# A nanobody against a DnaA C-terminal domain-containing protein

The starting design was a nanobody that lay across a largely helical face of its target, a chromosomal replication initiator DnaA C-terminal domain-containing protein. Structures and outcomes here were computed, so every binding effect is a prediction, not a measurement.

Target sequence: MQHKPRPRPDANDHVIAFRVHQLRTLGHLTPTDYVRLRSLELRIPSKIMLGPSRRQDITGHRRRIMWELREQRRMSLPAIARVFSRDHKTVFYALRKIEMENAQ

Starting nanobody: QVQLVESGGGLVQAGGSLRLSCAASGSSISRYEAGWYRQAPGKQRELVAAINIFGIIGYADSVKGRFTLSRDNAKNTVYLQMNSLKPEDTAVYYCNVVYIRSYWGQGTQVTVSS

Folding the sequences together gives this model.
Amino acid sequence: MQHKPRPRPDANDHVIAFRVHQLRTLGHLTPTDYVRLRSLELRIPSKIMLGPSRRQDITGHRRRIMWELREQRRMSLPAIARVFSRDHKTVFYALRKIEMENAQ
Amino acid sequence: QVQLVESGGGLVQAGGSLRLSCAASGSSISRYEAGWYRQAPGKQRELVAAINIFGIIGYADSVKGRFTLSRDNAKNTVYLQMNSLKPEDTAVYYCNVVYIRSYWGQGTQVTVSS
Repeated sequence: MQHKPRPRPDANDHVIAFRVHQLRTLGHLTPTDYVRLRSLELRIPSKIMLGPSRRQDITGHRRRIMWELREQRRMSLPAIARVFSRDHKTVFYALRKIEMENAQ
Repeated sequence: QVQLVESGGGLVQAGGSLRLSCAASGSSISRYEAGWYRQAPGKQRELVAAINIFGIIGYADSVKGRFTLSRDNAKNTVYLQMNSLKPEDTAVYYCNVVYIRSYWGQGTQVTVSS
């Protein structure tokens, strides 16, 4: 069963944009709450983002969020892996892929 | 590092209009979520309007229909058009941008006289 990662715009989008900006600016989110916030912005259910889906659009966003946790929180690879229930080598390769893409 | 400079504040009569500008340097504003906050004396800083990376804009209930946020990526500038101003809109207005870290301007004073 697949979810559409970008549902149609609705009135909630404007409320979400306002609230997300507040929360991001306050800067005191747990790593898991940060992932939930980013998932809300992307319109991906957080259980899908934290879960095992290998759809390319989902995995691309997940890798980006892993990178943000590394950069924002200076989290170790094992700590990031625990947030996503992955082994740390999976996180290592995800971060290298983002770094290679950023270097282009 | 991003530097932000607000301008456009001043004294205006109730019912009047002002346009605030937030000029960014050091990085492109389009990479960031942007927002306008305000702080009146003795009060907490409050979010007035914000735009996310998808271009979706949200407003505080107290300013909906009167204030309009916009962004001009070519000028690397965020604006707040303020119409139908009320004395309770009197505050220092700050812009900020955020991706991973937040960057803030120094603020611009808006004073609305009755």

Numbering runs sequentially along each chain, without an antibody scheme. The nanobody's framework and CDR2 covered the target helix running through H14, A17, F18, H21 and T25. CDR1 reached the target's R24 and E41, and CDR3 extended toward W67, E68 and Q72. Each mutant was built on, and compared with, the best design so far, called the template. All replacements were in the nanobody.

## CDR1 and the tip of CDR3

The first mutant, E33->Y with I100->L, ranked better. In CDR1, E33 had formed a salt bridge with the target's R24 but sat near the like-charged E41. Tyrosine packed against V20, R24 and E41 and hydrogen-bonded to E41, plausibly relieving repulsion. In CDR3, leucine kept contact with the target's E68 and Q72 but lost W67 and E71. Neither replacement was tested alone, and both entered the template.

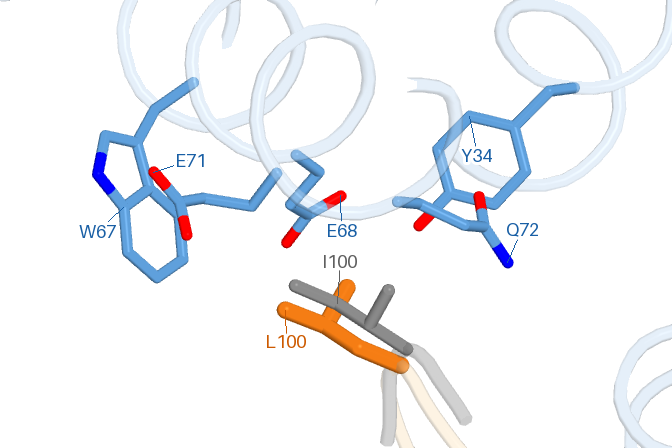
I100->L near target W67, E68, E71 and Q72, with the old side chain gray, the new one orange and target residues blue. The close-ups each come from a single predicted structure, whose polar contacts are dashed; the text counts only contacts that most of the models share.

## CDR2 and the flanks of CDR3

Predicted binding was reduced by A50->P with S102->H. Proline added the target's F18 to alanine's contact with H21, and histidine packed on T25, which serine had only grazed. However, the nanobody's I56 and I57 lost their hold on target H14, perhaps because the rigid proline shifted CDR2.

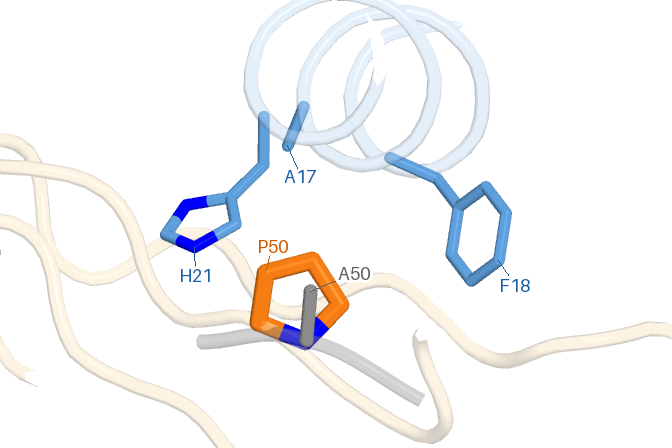
A50->P beside target A17, F18 and H21.

N52->V with S102->R ranked far worse. N52 had rested against the target's A17, and S102 lay near R24, where another positive charge might be unwelcome. The mutant had no reliable binding pose, so this remained conjecture.

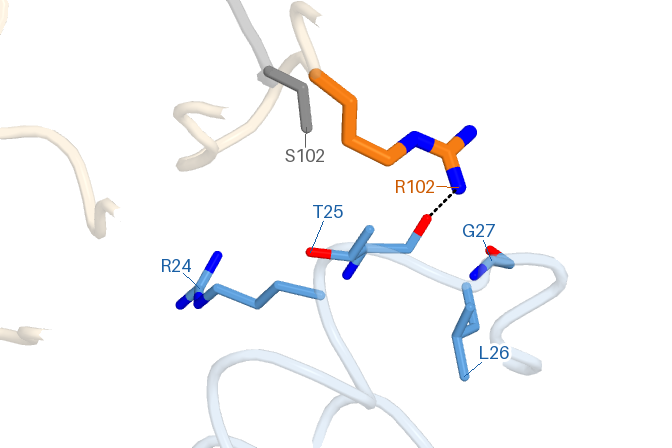
S102->R near target R24, T25, L26 and G27.

The mutant combining N52->F, N96->L and S102->T was also predicted to bind far worse, with no dependable placement. Leucine could not reproduce the hydrogen bond from CDR3's N96 to target H21, and phenylalanine may have been too bulky beside A17.

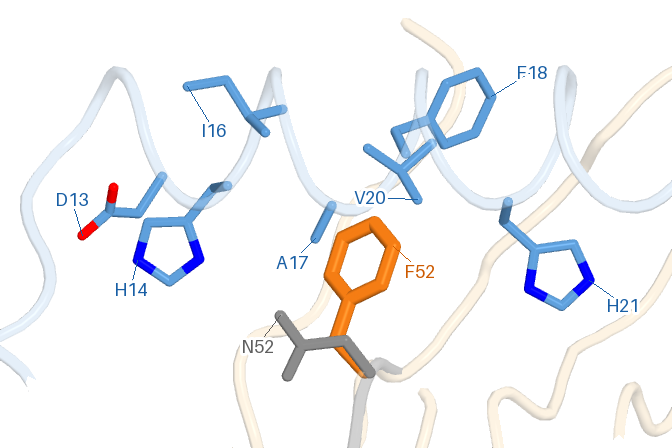
N52->F, laid onto the template's pose, near target H14, A17, V20 and H21.

## Around the target's H21, R24 and E68

With G35->A, Y99->N and L100->M, predicted binding was sharply reduced and the pose became uncertain. The nanobody's Y99 had packed against target R24, bonded to it through the backbone, and hydrogen-bonded to E68. Asparagine probably could not span that distance, though the replacements at G35, near target H21, and L100, against E68 and Q72, may also have mattered.

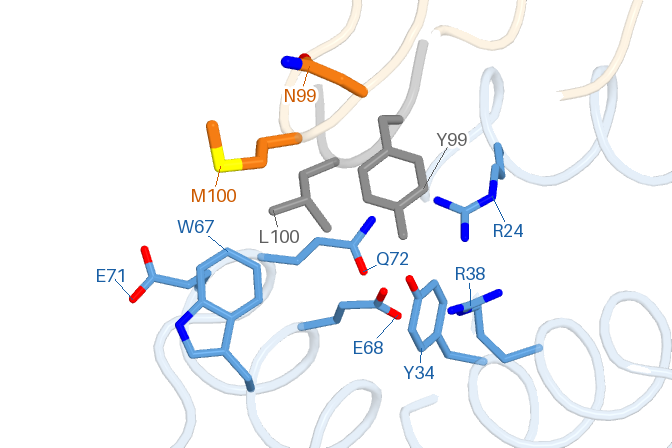
L100->M and Y99->N, laid onto the template's pose, near target R24, W67, E68 and Q72.

G35->L with Y99->S likewise ranked far worse and yielded no trustworthy complex. Serine removed the ring that had rested on target R24, while leucine added bulk where glycine had just brushed H21.

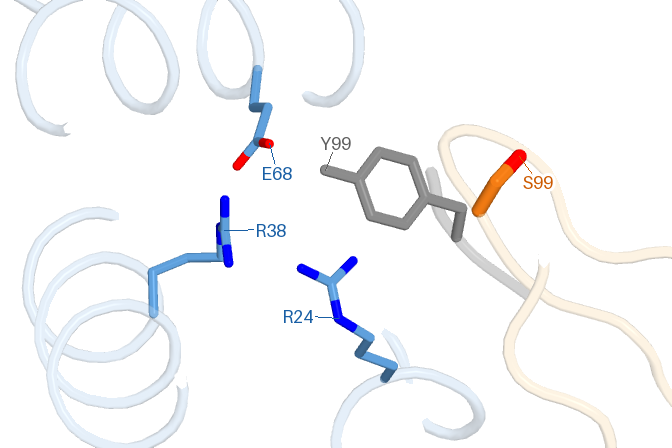
Y99->S, laid onto the template's pose, with target R24, R38 and E68.

Predicted binding was improved by A34->S, N96->H and L100->I. Histidine retained the hydrogen bond to target H21 and added packing on H21 and T25, as a polar ring can. The restored isoleucine touched W67 and E71 in place of E68 and Q72, while serine, like alanine, scarcely met H21. The nanobody's F54 also gained contact with target E41, and Y99 a backbone hydrogen bond to Q72. The replacements shared the credit, and this mutant became the template.

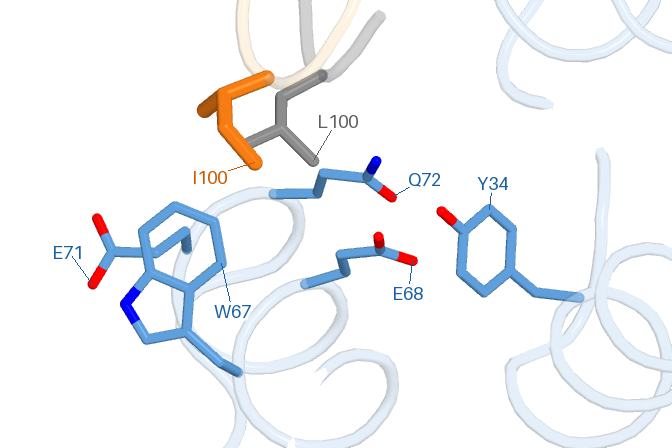
L100->I beside target W67, E68, E71 and Q72.

S34->I with I100->V ranked far worse, without a credible pose. Valine shortened the side chain lying on target W67 and E71. S34 had hardly touched the target, so any harm from isoleucine may have arisen within the nanobody.

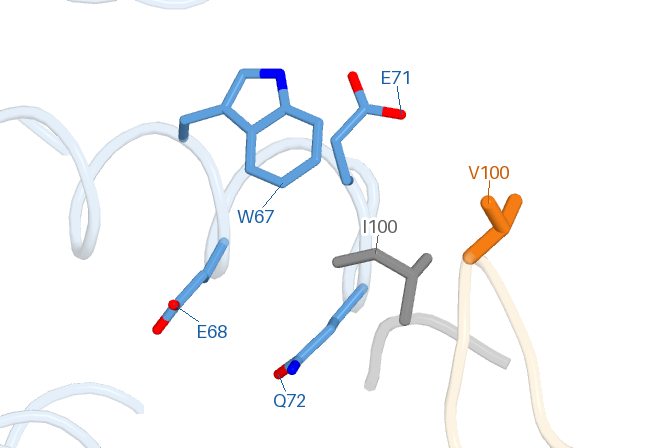
I100->V, laid onto the template's pose, near target W67, E68, E71 and Q72.

A mutant carrying N52->R, Y59->N and Y99->V was predicted to bind far worse and could not be placed with confidence. Y99 had by now packed on target W67 and E68, and valine offered neither its reach nor its hydroxyl. In CDR2, arginine added bulk and charge beside target A17, whereas Y59 had only skimmed F18.

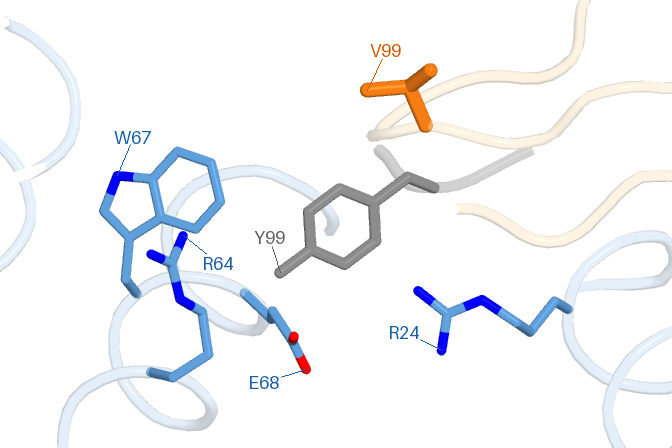
Y99->V, laid onto the template's pose, with target R24, R64, W67 and E68.

## The interface edges and the CDR3 loop

Predicted binding was greatly reduced by I53->D with I100->Y, again leaving the pose unresolved. I53 in CDR2 had made only glancing contact with target R38. Tyrosine may have fitted poorly in isoleucine's place against W67 and E71, but the two effects could not be separated.

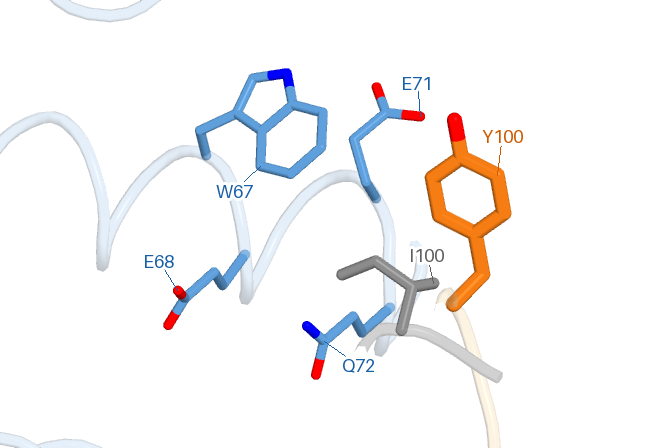
I100->Y near target W67, E68, E71 and Q72.

S102->N alone ranked far worse. Serine had made no consistent target contact, whereas asparagine packed on the target's T25 and hydrogen-bonded to its backbone. These added contacts did not explain the loss.

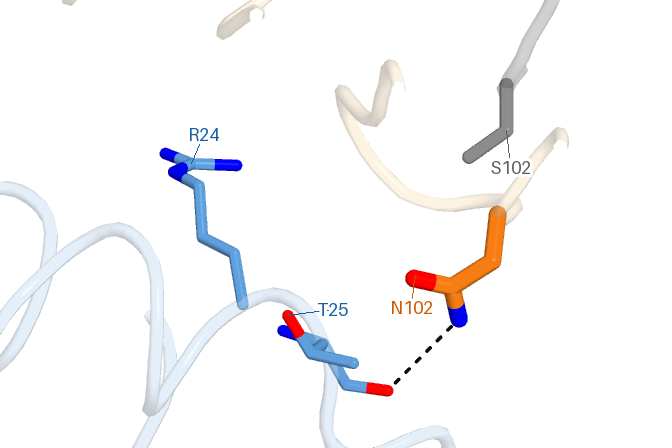
S102->N beside target R24 and T25.

The S34->D and Y99->R mutant was predicted to bind far worse, with no settled pose. Arginine might have paired with target E68, but it gave up tyrosine's ring and brought positive charge near R24 and R64. Aspartate introduced a charge where serine had barely reached H21.

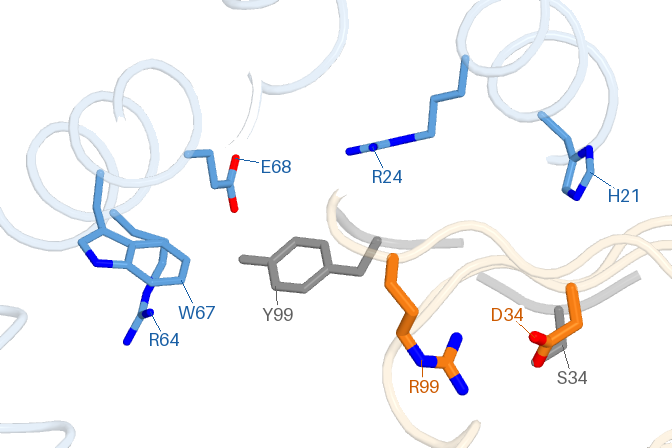
Y99->R and S34->D near target H21, R24, R64, W67 and E68.

Y99->G by itself ranked far worse and left no convincing pose. Glycine removed the packing on target W67 and E68 and the hydrogen bond to E68, and may have loosened the backbone that bonded to R24 and Q72. This isolated the tyrosine's importance, consistent with the earlier replacements there.

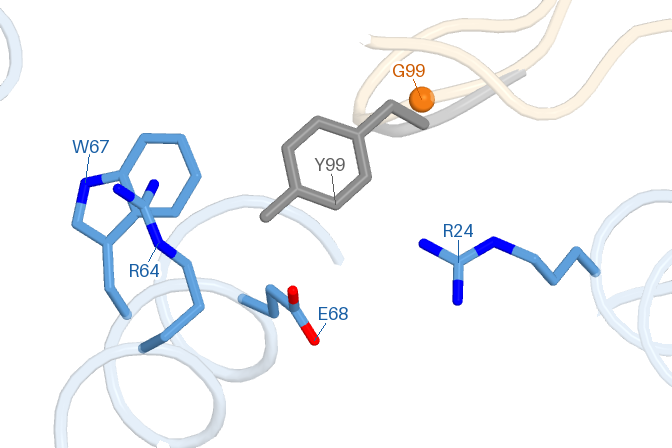
Y99->G, laid onto the template's pose, with target R24, R64, W67 and E68.

## Between the target's H21 and E41

Y33->S, F54->Y and H96->N together reduced predicted binding. Serine hydrogen-bonded to target H21 but lost Y33's packing on V20, R24 and E41 and its bonds to R38 and E41. Tyrosine at 54 only grazed E41 and L42, where phenylalanine had packed. N96 hydrogen-bonded to H21 and T25 without histidine's packing. New contacts from the nanobody's V98 and Y99 apparently did not compensate.

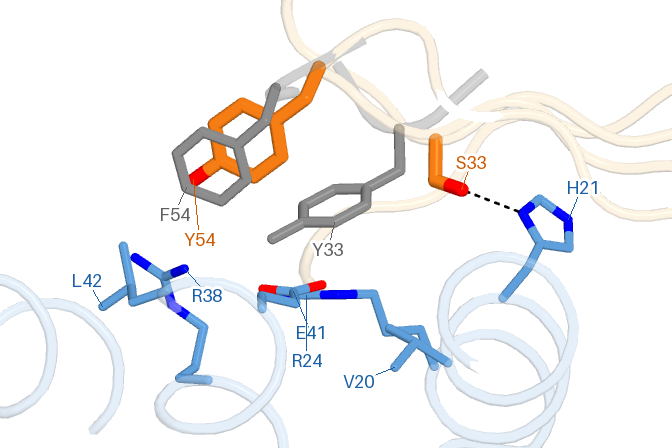
Y33->S and F54->Y near target V20, H21, R24, R38, E41 and L42.

A50->T, G58->L and Y99->S ranked far worse, and no firm pose emerged. Losing the tyrosine against target W67 and E68 could have been enough. The larger CDR2 residues might also have crowded the target helix around F18 and H21.

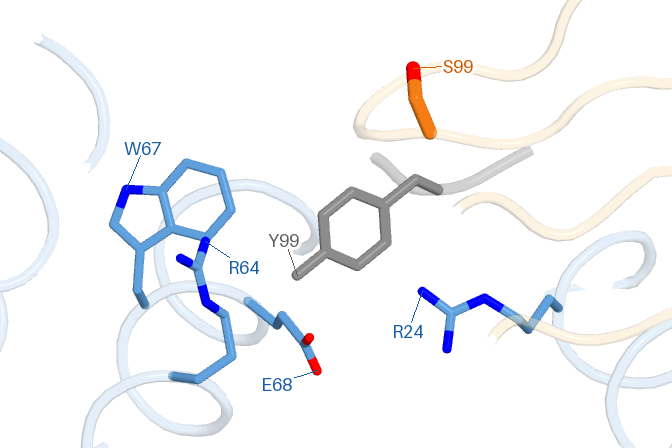
Y99->S, laid onto the template's pose, with target R24, R64, W67 and E68.

The single replacement V98->S improved predicted binding. Valine in CDR3 had packed on target R24, while serine barely reached it. The contacts offered no clear explanation, though a small polar residue may better suit that charged neighbor. S98 was carried into the template.

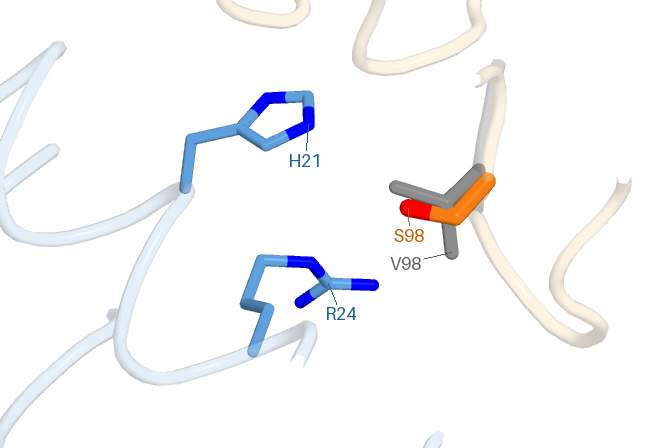
V98->S near target H21 and R24.

Y33->D, S34->A and H96->N produced a mutant predicted to bind far worse. Aspartate traded tyrosine's packing and hydrogen bond for a salt bridge to target R24, recreating the like-charge encounter with E41. N96 still packed on H21 but lost the hydrogen bond and the T25 contact, while position 34 remained marginal. The nanobody's Y37 gained a bond to H21, but I56 lost target P9 and Y99 lost W67.

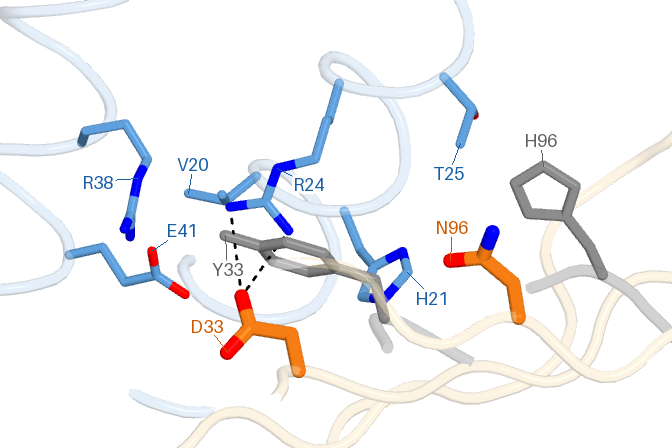
Y33->D and H96->N near target H21, R24, T25 and E41.

## What the target wants from a binder

The best design overall carried E33->Y, A34->S, N96->H and V98->S, with position 100 back at isoleucine. It ranked far better than the start, and its interface was predicted with confidence.

Final nanobody: QVQLVESGGGLVQAGGSLRLSCAASGSSISRYYSGWYRQAPGKQRELVAAINIFGIIGYADSVKGRFTLSRDNAKNTVYLQMNSLKPEDTAVYYCHVSYIRSYWGQGTQVTVSS

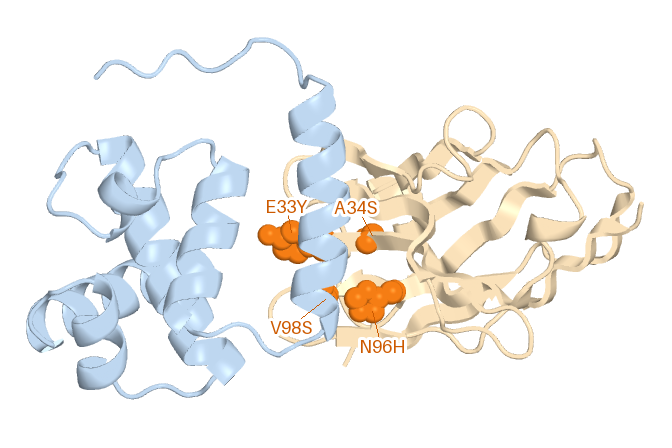
The final complex, with the target pale blue, the nanobody pale orange and side chains that differ from the start as orange spheres.

The predictions favored nanobody rings that both packed and hydrogen-bonded: Y33 against target R24 and E41, H96 against H21 and T25, and Y99 against W67 and E68. Only Y99 had been tested by a lone replacement. Beside it, the models favored a small serine at 98 and kept isoleucine at 100, against target W67, E68, E71 and Q72.

The rest of the interface lay on largely hydrophobic nanobody residues. Y37, L47, A50, A60 and W104 covered the target helix from F18 to T25, F54 met L42, and I56 and the I57 backbone held H14, with N52 resting on A17.

The predictions argued against removing the tyrosine at 99 or enlarging the serine at 102, even for extra contacts. More tentatively, because these came only in combinations, they disfavored an acid at 33 near the target's E41, replacing N52, and adding bulk at 35, 50 or 58.